Scientist: The target is a pyridoxamine 5'-phosphate oxidase N-terminal domain-containing protein from Nitrososphaerota.

Its sequence is: MISSKVKQMIQRQQIIIVGSADKSGLSNVSPRTSFYIDQDGSIYWLELFKHKTFRNFQKNSWCSVAIFDKKKLSGYQLKGKIKIISDKKTKQEIAIKIIDKLTRLHRQRILKYTNNKIPNVIKFTTKVVYSLNPNELADSPLELDANNESMKAANMQW

The starting minibinder is: MTLVDTVIARLDGRDRRLTFRLFRARDGEVVALNLNDDDDYDQDEYRRALDAVIARGEELLDAMQ

Co-folded model of the target and the binder:
């Protein structure tokens, strides 16, 4: 579960940068502005199109989420796993929550792109948090899910 | 968003029904969401059905003011 500090920064910046990779390791980054953070710290966002990021997620569930405040030169990188929400009821409920938070103009753009259909929804679960503050940069995570064996192995190879 | 109604719209001469949920957004806009997964229908028929659903939602919300 991510800290309240990280949650608050995500809410203030209102833009997250989503990193994905194909199975060869070729990376893709893209911004997302239509997202929701649940009580448990999971981050949900809309995928409007089946482009590079979505195609990467179909074959590689690892994801990086970056948030950065250019003025303070500070931020976080979250590494974790995604799920493409398949349950129709859950997908609808989450998509409605996200759409409800948007301004009228942003909401109208989303609905135009989707032809008023419910878009795909991604669930991101954080496994580890790193600081992006230059004064705190280290190879060690700020937060680690102690029960995540794959992240433990990755950190030891670090 | 507040759920206002659930509407089943029929696409003209085909026995095809689309389910929409109508919401009132916090800014008062009527939002219609298509709950069906597929796109296998004529887009002109779809747009007409969608427009009618939105217009009905606007009438309902006006009556509630």
């Amino acid at each position: 579960m991510i800290s309240s500090k990280v949650k608050q920064m995500i809410q203030r910046q209102q833009i997250i940068i989503v990193g994905s990779a194909d199975k060869s390791g070729l990376s893709n980054v893209s911004p997302r502005t239509s997202f929701y953070i649940d009580q448990d710290g999971s981050i949900y966002w809309l995928e409007l199109f089946k482009h590079k990021t979505f195609r990467n997620f179909q074959k590689n569930s690892w994801c990086s989420v970056a948030i950065f405040d250019k003025k303070k030169l500070s931020g976080y990188q979250l590494k974790g796993k995604i799920k493409i929400i398949s349950d129709k009821k859950t997908k609808q409920e989450i998509a409605i929550k996200i759409i409800d938070k948007l301004t009228r103009l942003h909401r109208q753009r989303i609905l135009k792109y989707t032809n008023n259909k419910i878009p795909n929804v991604i669930k991101f679960t954080t496994k580890v948090v790193y600081s992006l503050n230059p004064n705190e940069l280290a190879d060690s995570p700020l937060e680690l899910d102690a029960n995540n064996e794959s992240m433990k192995a990755a950190n030891m190879q670090w | 968003m507040t759920l206002v109604d659930t509407v089943i719209a029929r696409l003209d001469g085909r026995d095809r029904r689309l389910t929409f949920r109508l919401f009132r957004a916090r800014d008062g806009e009527v939002v219609a969401l298509n709950l069906n997964d597929d796109d296998d229908y004529d887009q002109d028929e779809y747009r007409r059905a969608l427009d009618a659903v939105i217009a009905r939602g606007e009438e309902l919300l006006d009556a509630m003011q």

Colleague: None of these binders has been made or assayed, so every structure and outcome is a prediction.

Scientist: The first candidate changes the binder with V31E in strand 3, D37L in a loop, and Y46I and L50R in the helix. How does it fare?

Colleague: Predicted affinity decreases sharply. In the starting design, D37 forms a salt bridge with target K88 and a backbone hydrogen bond with K117. Y46 and L50 lie against target N115 and N116, respectively, while V31 grazes target R107 and L111. The candidate has no reliable bound structure, so the damage cannot be traced to one replacement.

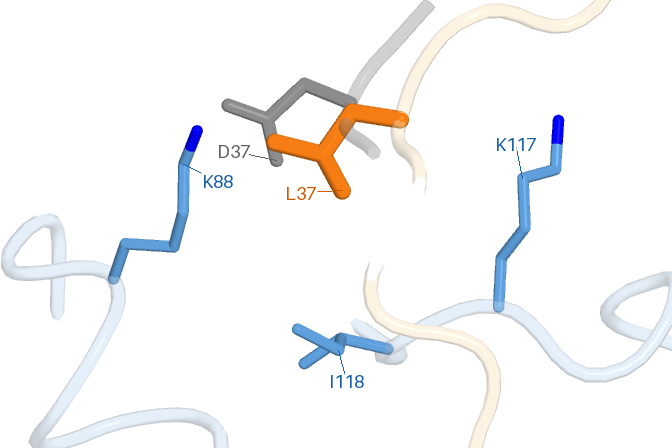
D37L is shown near target K88, K117 and I118, with the old side chain gray, the new one orange and target residues blue. Here and below, any dashes link polar atoms that lie close in one sampled model; the text counts only contacts that most of the models share.

Scientist: What about F23L in strand 2 with D27Q in the following loop?

Colleague: Computed binding goes far down from the start. F23 rests on target I96, and D27 pairs with target R104 and R107. Leucine offers less surface and glutamine lacks the negative charge. Either could matter, but the new contacts are too uncertain to tell.

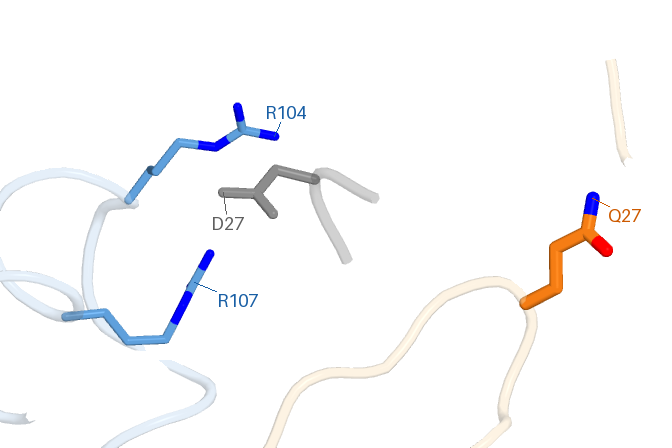
D27Q is overlaid on the earlier pose beside target R104 and R107.

Scientist: And the loop replacements R26E, N36G and D37A, together with L50M?

Colleague: That candidate is far inferior by the score. R26 forms a salt bridge with target D100, whereas E26 puts a like charge beside it, probably causing repulsion despite a backbone hydrogen bond. A37 loses target K88 and K117, G36 gives up a faint contact with K117, and M50 only brushes target N116. The blame may be shared.

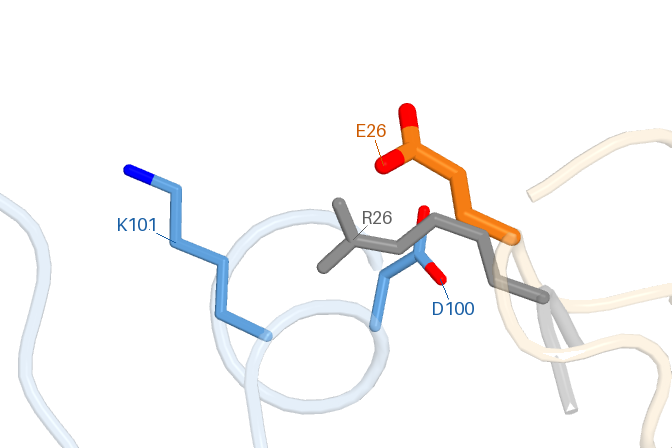
R26E appears with target D100 and K101.

Scientist: What happens with M1Q at the N-terminus, D27W, A32L in strand 3, and L50H?

Colleague: They are predicted to destabilize the complex greatly, leaving no dependable binding mode, so the start remains the current lead. M1 covers target I96, I99 and D100, and glutamine is less suited to that partly hydrophobic patch. Tryptophan cannot replace the salt bridges of D27, and both A32 and L50 normally engage target N116.

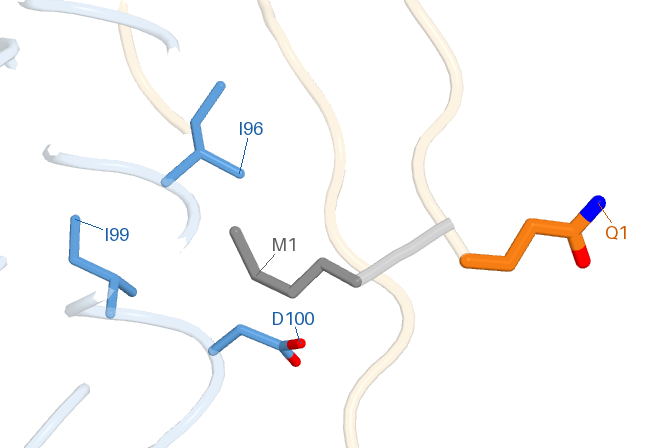
M1Q is overlaid on the earlier pose near target I96, I99 and D100.

Scientist: How does V4I, in strand 1, do alone?

Colleague: Predicted affinity increases, and this becomes the current lead. Neither side chain steadily touches the target. Elsewhere, hydrogen bonds appear from binder R21, R26 and N34 to target Q92, D100 and N115, respectively, while D27 loses its packing against target R104. The extra methyl group may adjust how the binder's strands sit.

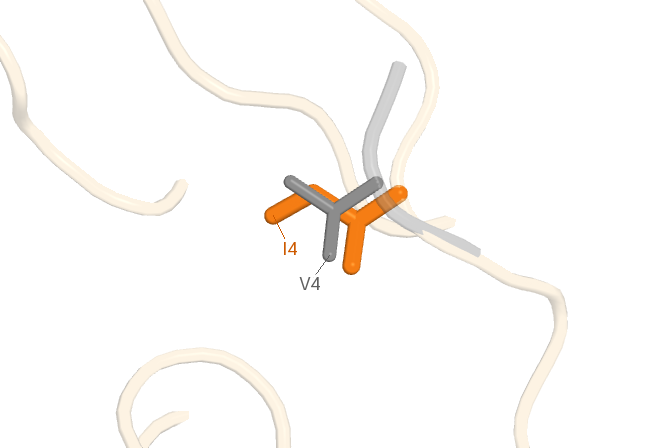
V4I is shown with no target residue close enough to draw.

Scientist: Next are F23R and A25Q in strand 2, with the loop replacements L35T and D38W.

Colleague: These are expected to hurt badly. R23 gains a salt bridge to target D100 and Q25 a hydrogen bond to it, but the contact of F23 with target I96 disappears, as does the hold of M1 on target I96 and I99. W38 loses a backbone hydrogen bond to target K117, and position 35 stays peripheral. The new polar contacts apparently cannot offset those losses.

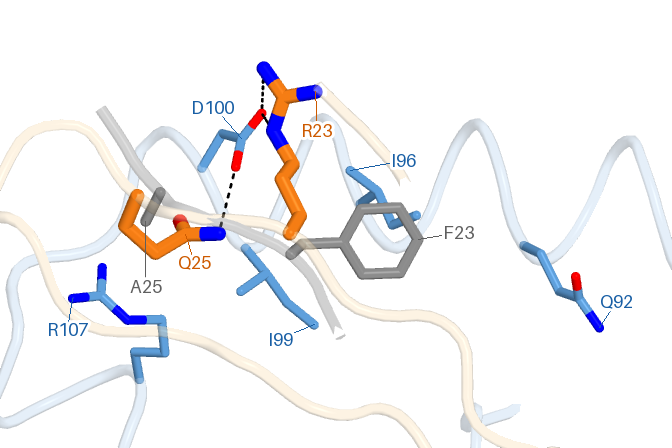
A25Q and F23R appear with target Q92, I96, I99, D100 and R107.

Scientist: Does R17E, in strand 2, change anything?

Colleague: Computed binding is essentially unchanged, and the replacement is not kept. Neither residue has a lasting target contact, which may be why reversing the charge matters so little.

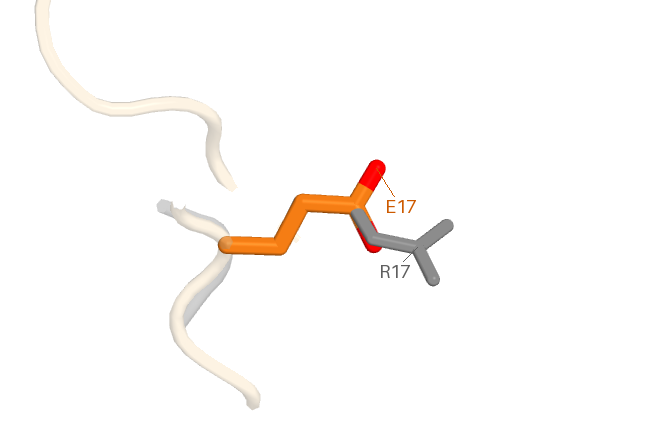
R17E is shown with no target residue within drawing range.

Scientist: What about R21V in strand 2, plus D44A, R48E and A49V in the helix?

Colleague: This candidate is superior by the score, and all four replacements enter the current lead. Position 21 trades a hydrogen bond with target Q92 for hydrophobic contact with I96. F23 now also reaches target I99 and D100, and R26 meets target K101, although M1 lets go of that patch. Valine plausibly suits the nonpolar surface, but the helix replacements, which make no steady target contact, could contribute indirectly.

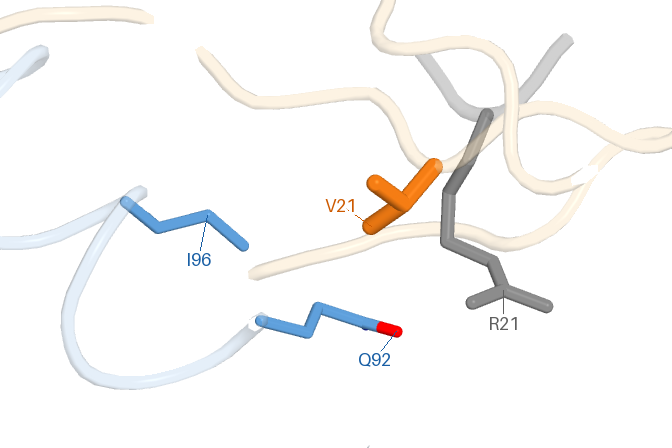
R21V appears beside target Q92 and I96.

Scientist: And I8R in strand 1 with D12N in the next loop?

Colleague: Computed binding goes up, so both are carried forward. Neither position has a persistent target contact before or after, and the contacts do not explain the gain.

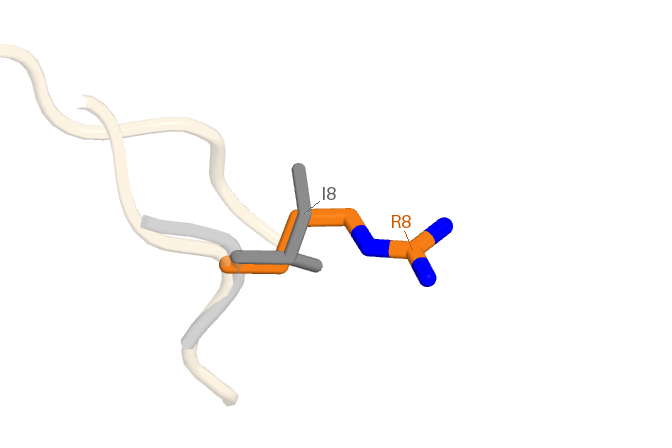
I8R is shown with no target residue near enough to include.

Scientist: How about N34E in strand 3 with L50N?

Colleague: Predicted affinity decreases steeply. E34 keeps the main-chain hydrogen bond with target N116 and even adds a salt bridge to K117. However, N50 hardly reaches target N116, A32 loses its hydrogen bond there, and Y46 releases target N115. My inference is that leucine helps seat this target loop, though neither replacement is examined alone.

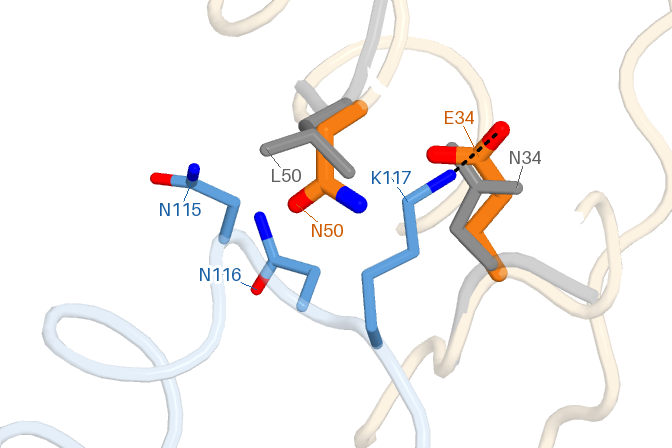
N34E and L50N appear with target N115, N116 and K117.

Scientist: What comes of D15E and V21R in strand 2, N36D in a loop, and E45P in the helix?

Colleague: The candidate is inferior to the current lead by the score. The contacts offer little explanation: R21 still touches target I96 and hydrogen-bonds to Q92, and D36 retains the backbone bond to target K117. Positions 15 and 45 make no steady contact with the target, but proline may disturb the helix carrying Y46 and L50.

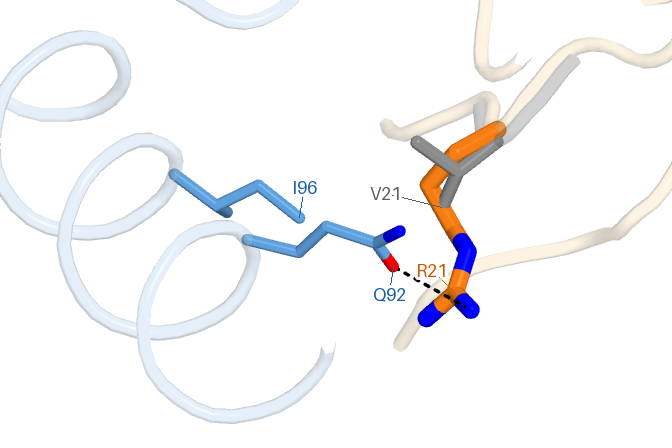
V21R appears beside target Q92 and I96.

Scientist: Consider D27P, L33A in strand 3, and Q43K and Y46S in the helix.

Colleague: They are predicted to destabilize the complex severely, and the binder cannot be placed reliably. Proline removes the charge facing target R104 and R107. Alanine shortens a side chain that nestles against target I99 and I118, and serine probably cannot reach target N115 as tyrosine does. Q43 only skims N115 to begin with.

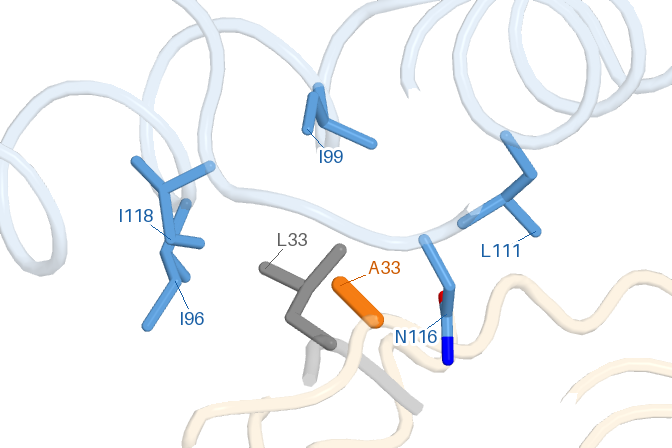
L33A appears among target I96, I99, L111, N116 and I118.

Scientist: What about V21F, G28E at the start of strand 3, N36E and L50H?

Colleague: Computed binding goes down a long way, with no trustworthy bound arrangement. In the current lead, V21 fits against target Q92 and I96, G28 grazes target R104, and N36 and L50 engage target K117 and N116. Phenylalanine might crowd its site, or losing glycine might strain the turn, but these are guesses.

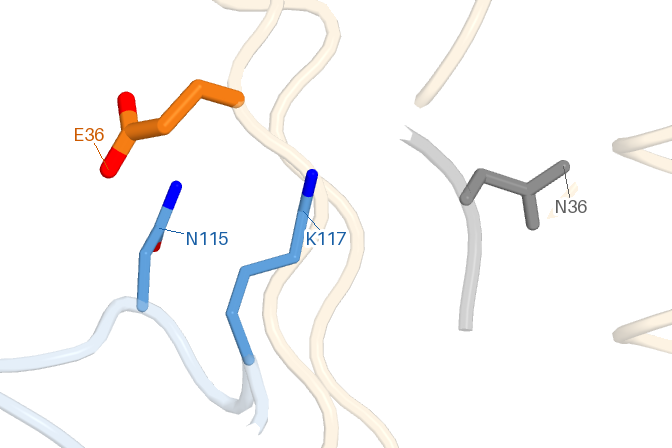
N36E is overlaid on the earlier pose near target N115 and K117.

Scientist: And V21S and L50Q, with E29L and A32Y in strand 3?

Colleague: This set is expected to hurt greatly. E29 lies against target R104, pairs with R107 and hydrogen-bonds to Q108, and leucine cannot supply those polar bonds. Serine and glutamine replace hydrophobic contact residues, while tyrosine adds bulk where the A32 backbone meets target N116. Without a credible structure, their effects remain unclear.

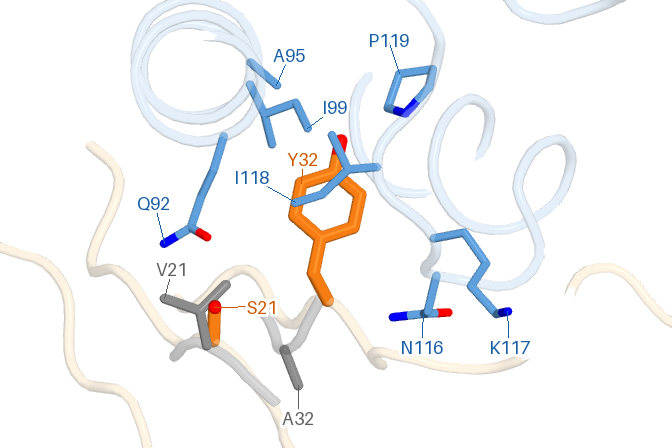
A32Y and V21S are overlaid on the earlier pose near target residues including Q92, I99, N116 and I118.

Scientist: How do A25I, D27P, L33V and N34H fare together?

Colleague: They are much inferior by the score, and their contacts cannot be modelled with confidence. In the current lead, A25 sits against target D100, L33 against target I99 and I118, and N34 along target N116 and K117. Reshaping these side chains may spoil the fit, and the acid at binder position 27 is again removed.

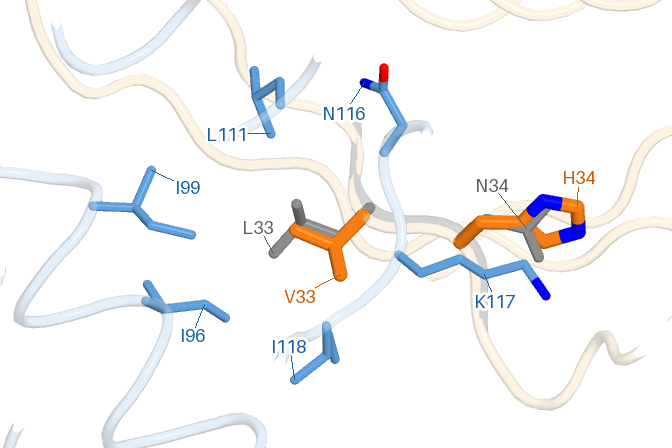
L33V and N34H are overlaid on the earlier pose near target residues including I99, N116, K117 and I118.

Scientist: What does Y46L do by itself?

Colleague: Predicted affinity decreases sharply, and here one replacement is responsible. Tyrosine lies against target N115 and hydrogen-bonds to its backbone, whereas leucine scarcely reaches it. Binder V31 also loses contact with target L111. Hydrophobicity alone seems insufficient at position 46, where the ring, the hydroxyl or both probably matter.

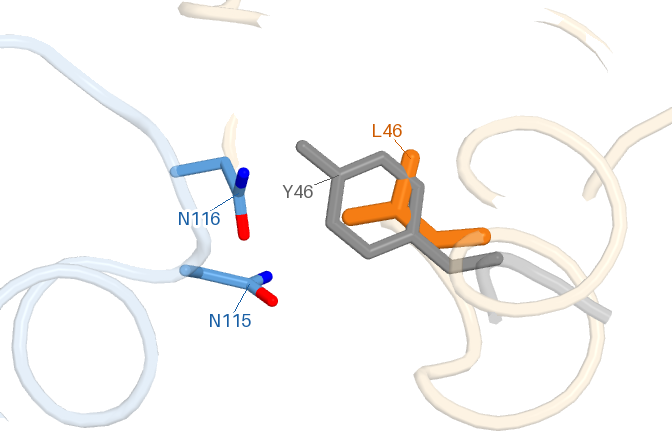
Y46L appears beside target N115 and N116.

Scientist: And Y41R, in the loop before the helix, with Q43N?

Colleague: Computed binding goes down heavily, and no convincing complex emerges. Y41 only brushes target N115 and K117, and Q43 is just as marginal at N115, so direct contacts explain little. They may instead support the binder's local shape.

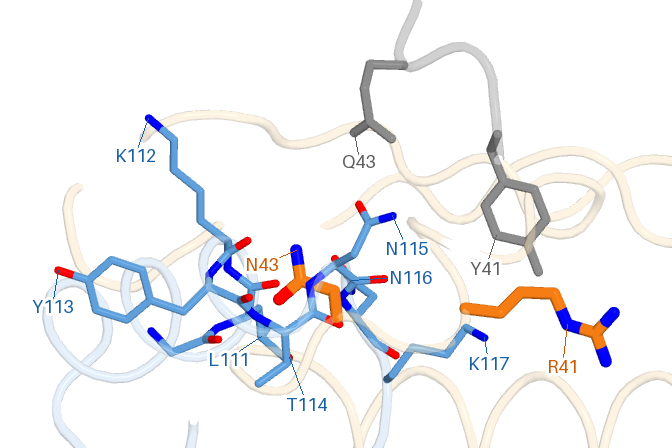
Q43N and Y41R are overlaid on the earlier pose beside target residues I110 through K117.

Scientist: Which design is best overall?

Colleague: The one carrying V4I, I8R, D12N, R21V, D44A, R48E and A49V, which is far superior to the start by the score and has a confidently predicted interface.

Its sequence is: MTLIDTVRARLNGRDRRLTFVLFRARDGEVVALNLNDDDDYDQAEYREVLDAVIARGEELLDAMQ

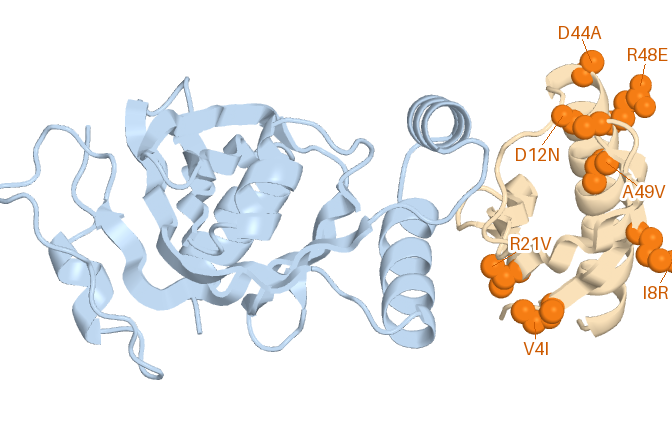
The final complex shows the target in pale blue and the binder in pale orange, with side chains that differ from the start as orange spheres.

Scientist: So what does this target want from a binder?

Colleague: The predictions favor hydrophobic side chains over target I96, I99, L111 and I118, supplied by binder V21, F23, V31, L33 and L35. Beside them they favor complementary charges, with binder R26 facing target D100, and binder D27 and E29 facing target R104 and R107. The target loop from N115 to K117 is held by backbone hydrogen bonds involving binder A32, N34 and N36 through D38, backed by tyrosine at 46 and leucine at 50.

The case for Y46 is the most direct, since the other preferences rest on modelled contacts and combined replacements. The predictions argue against placing an acid beside target D100, removing the acids that face the target arginines, or giving up hydrophobic packing for an extra salt bridge. Most retained replacements make no steady target contact, so the favored approach is to preserve the contact residues while varying the scaffold around them, with caution at Y41 and Q43 and about proline in the helix.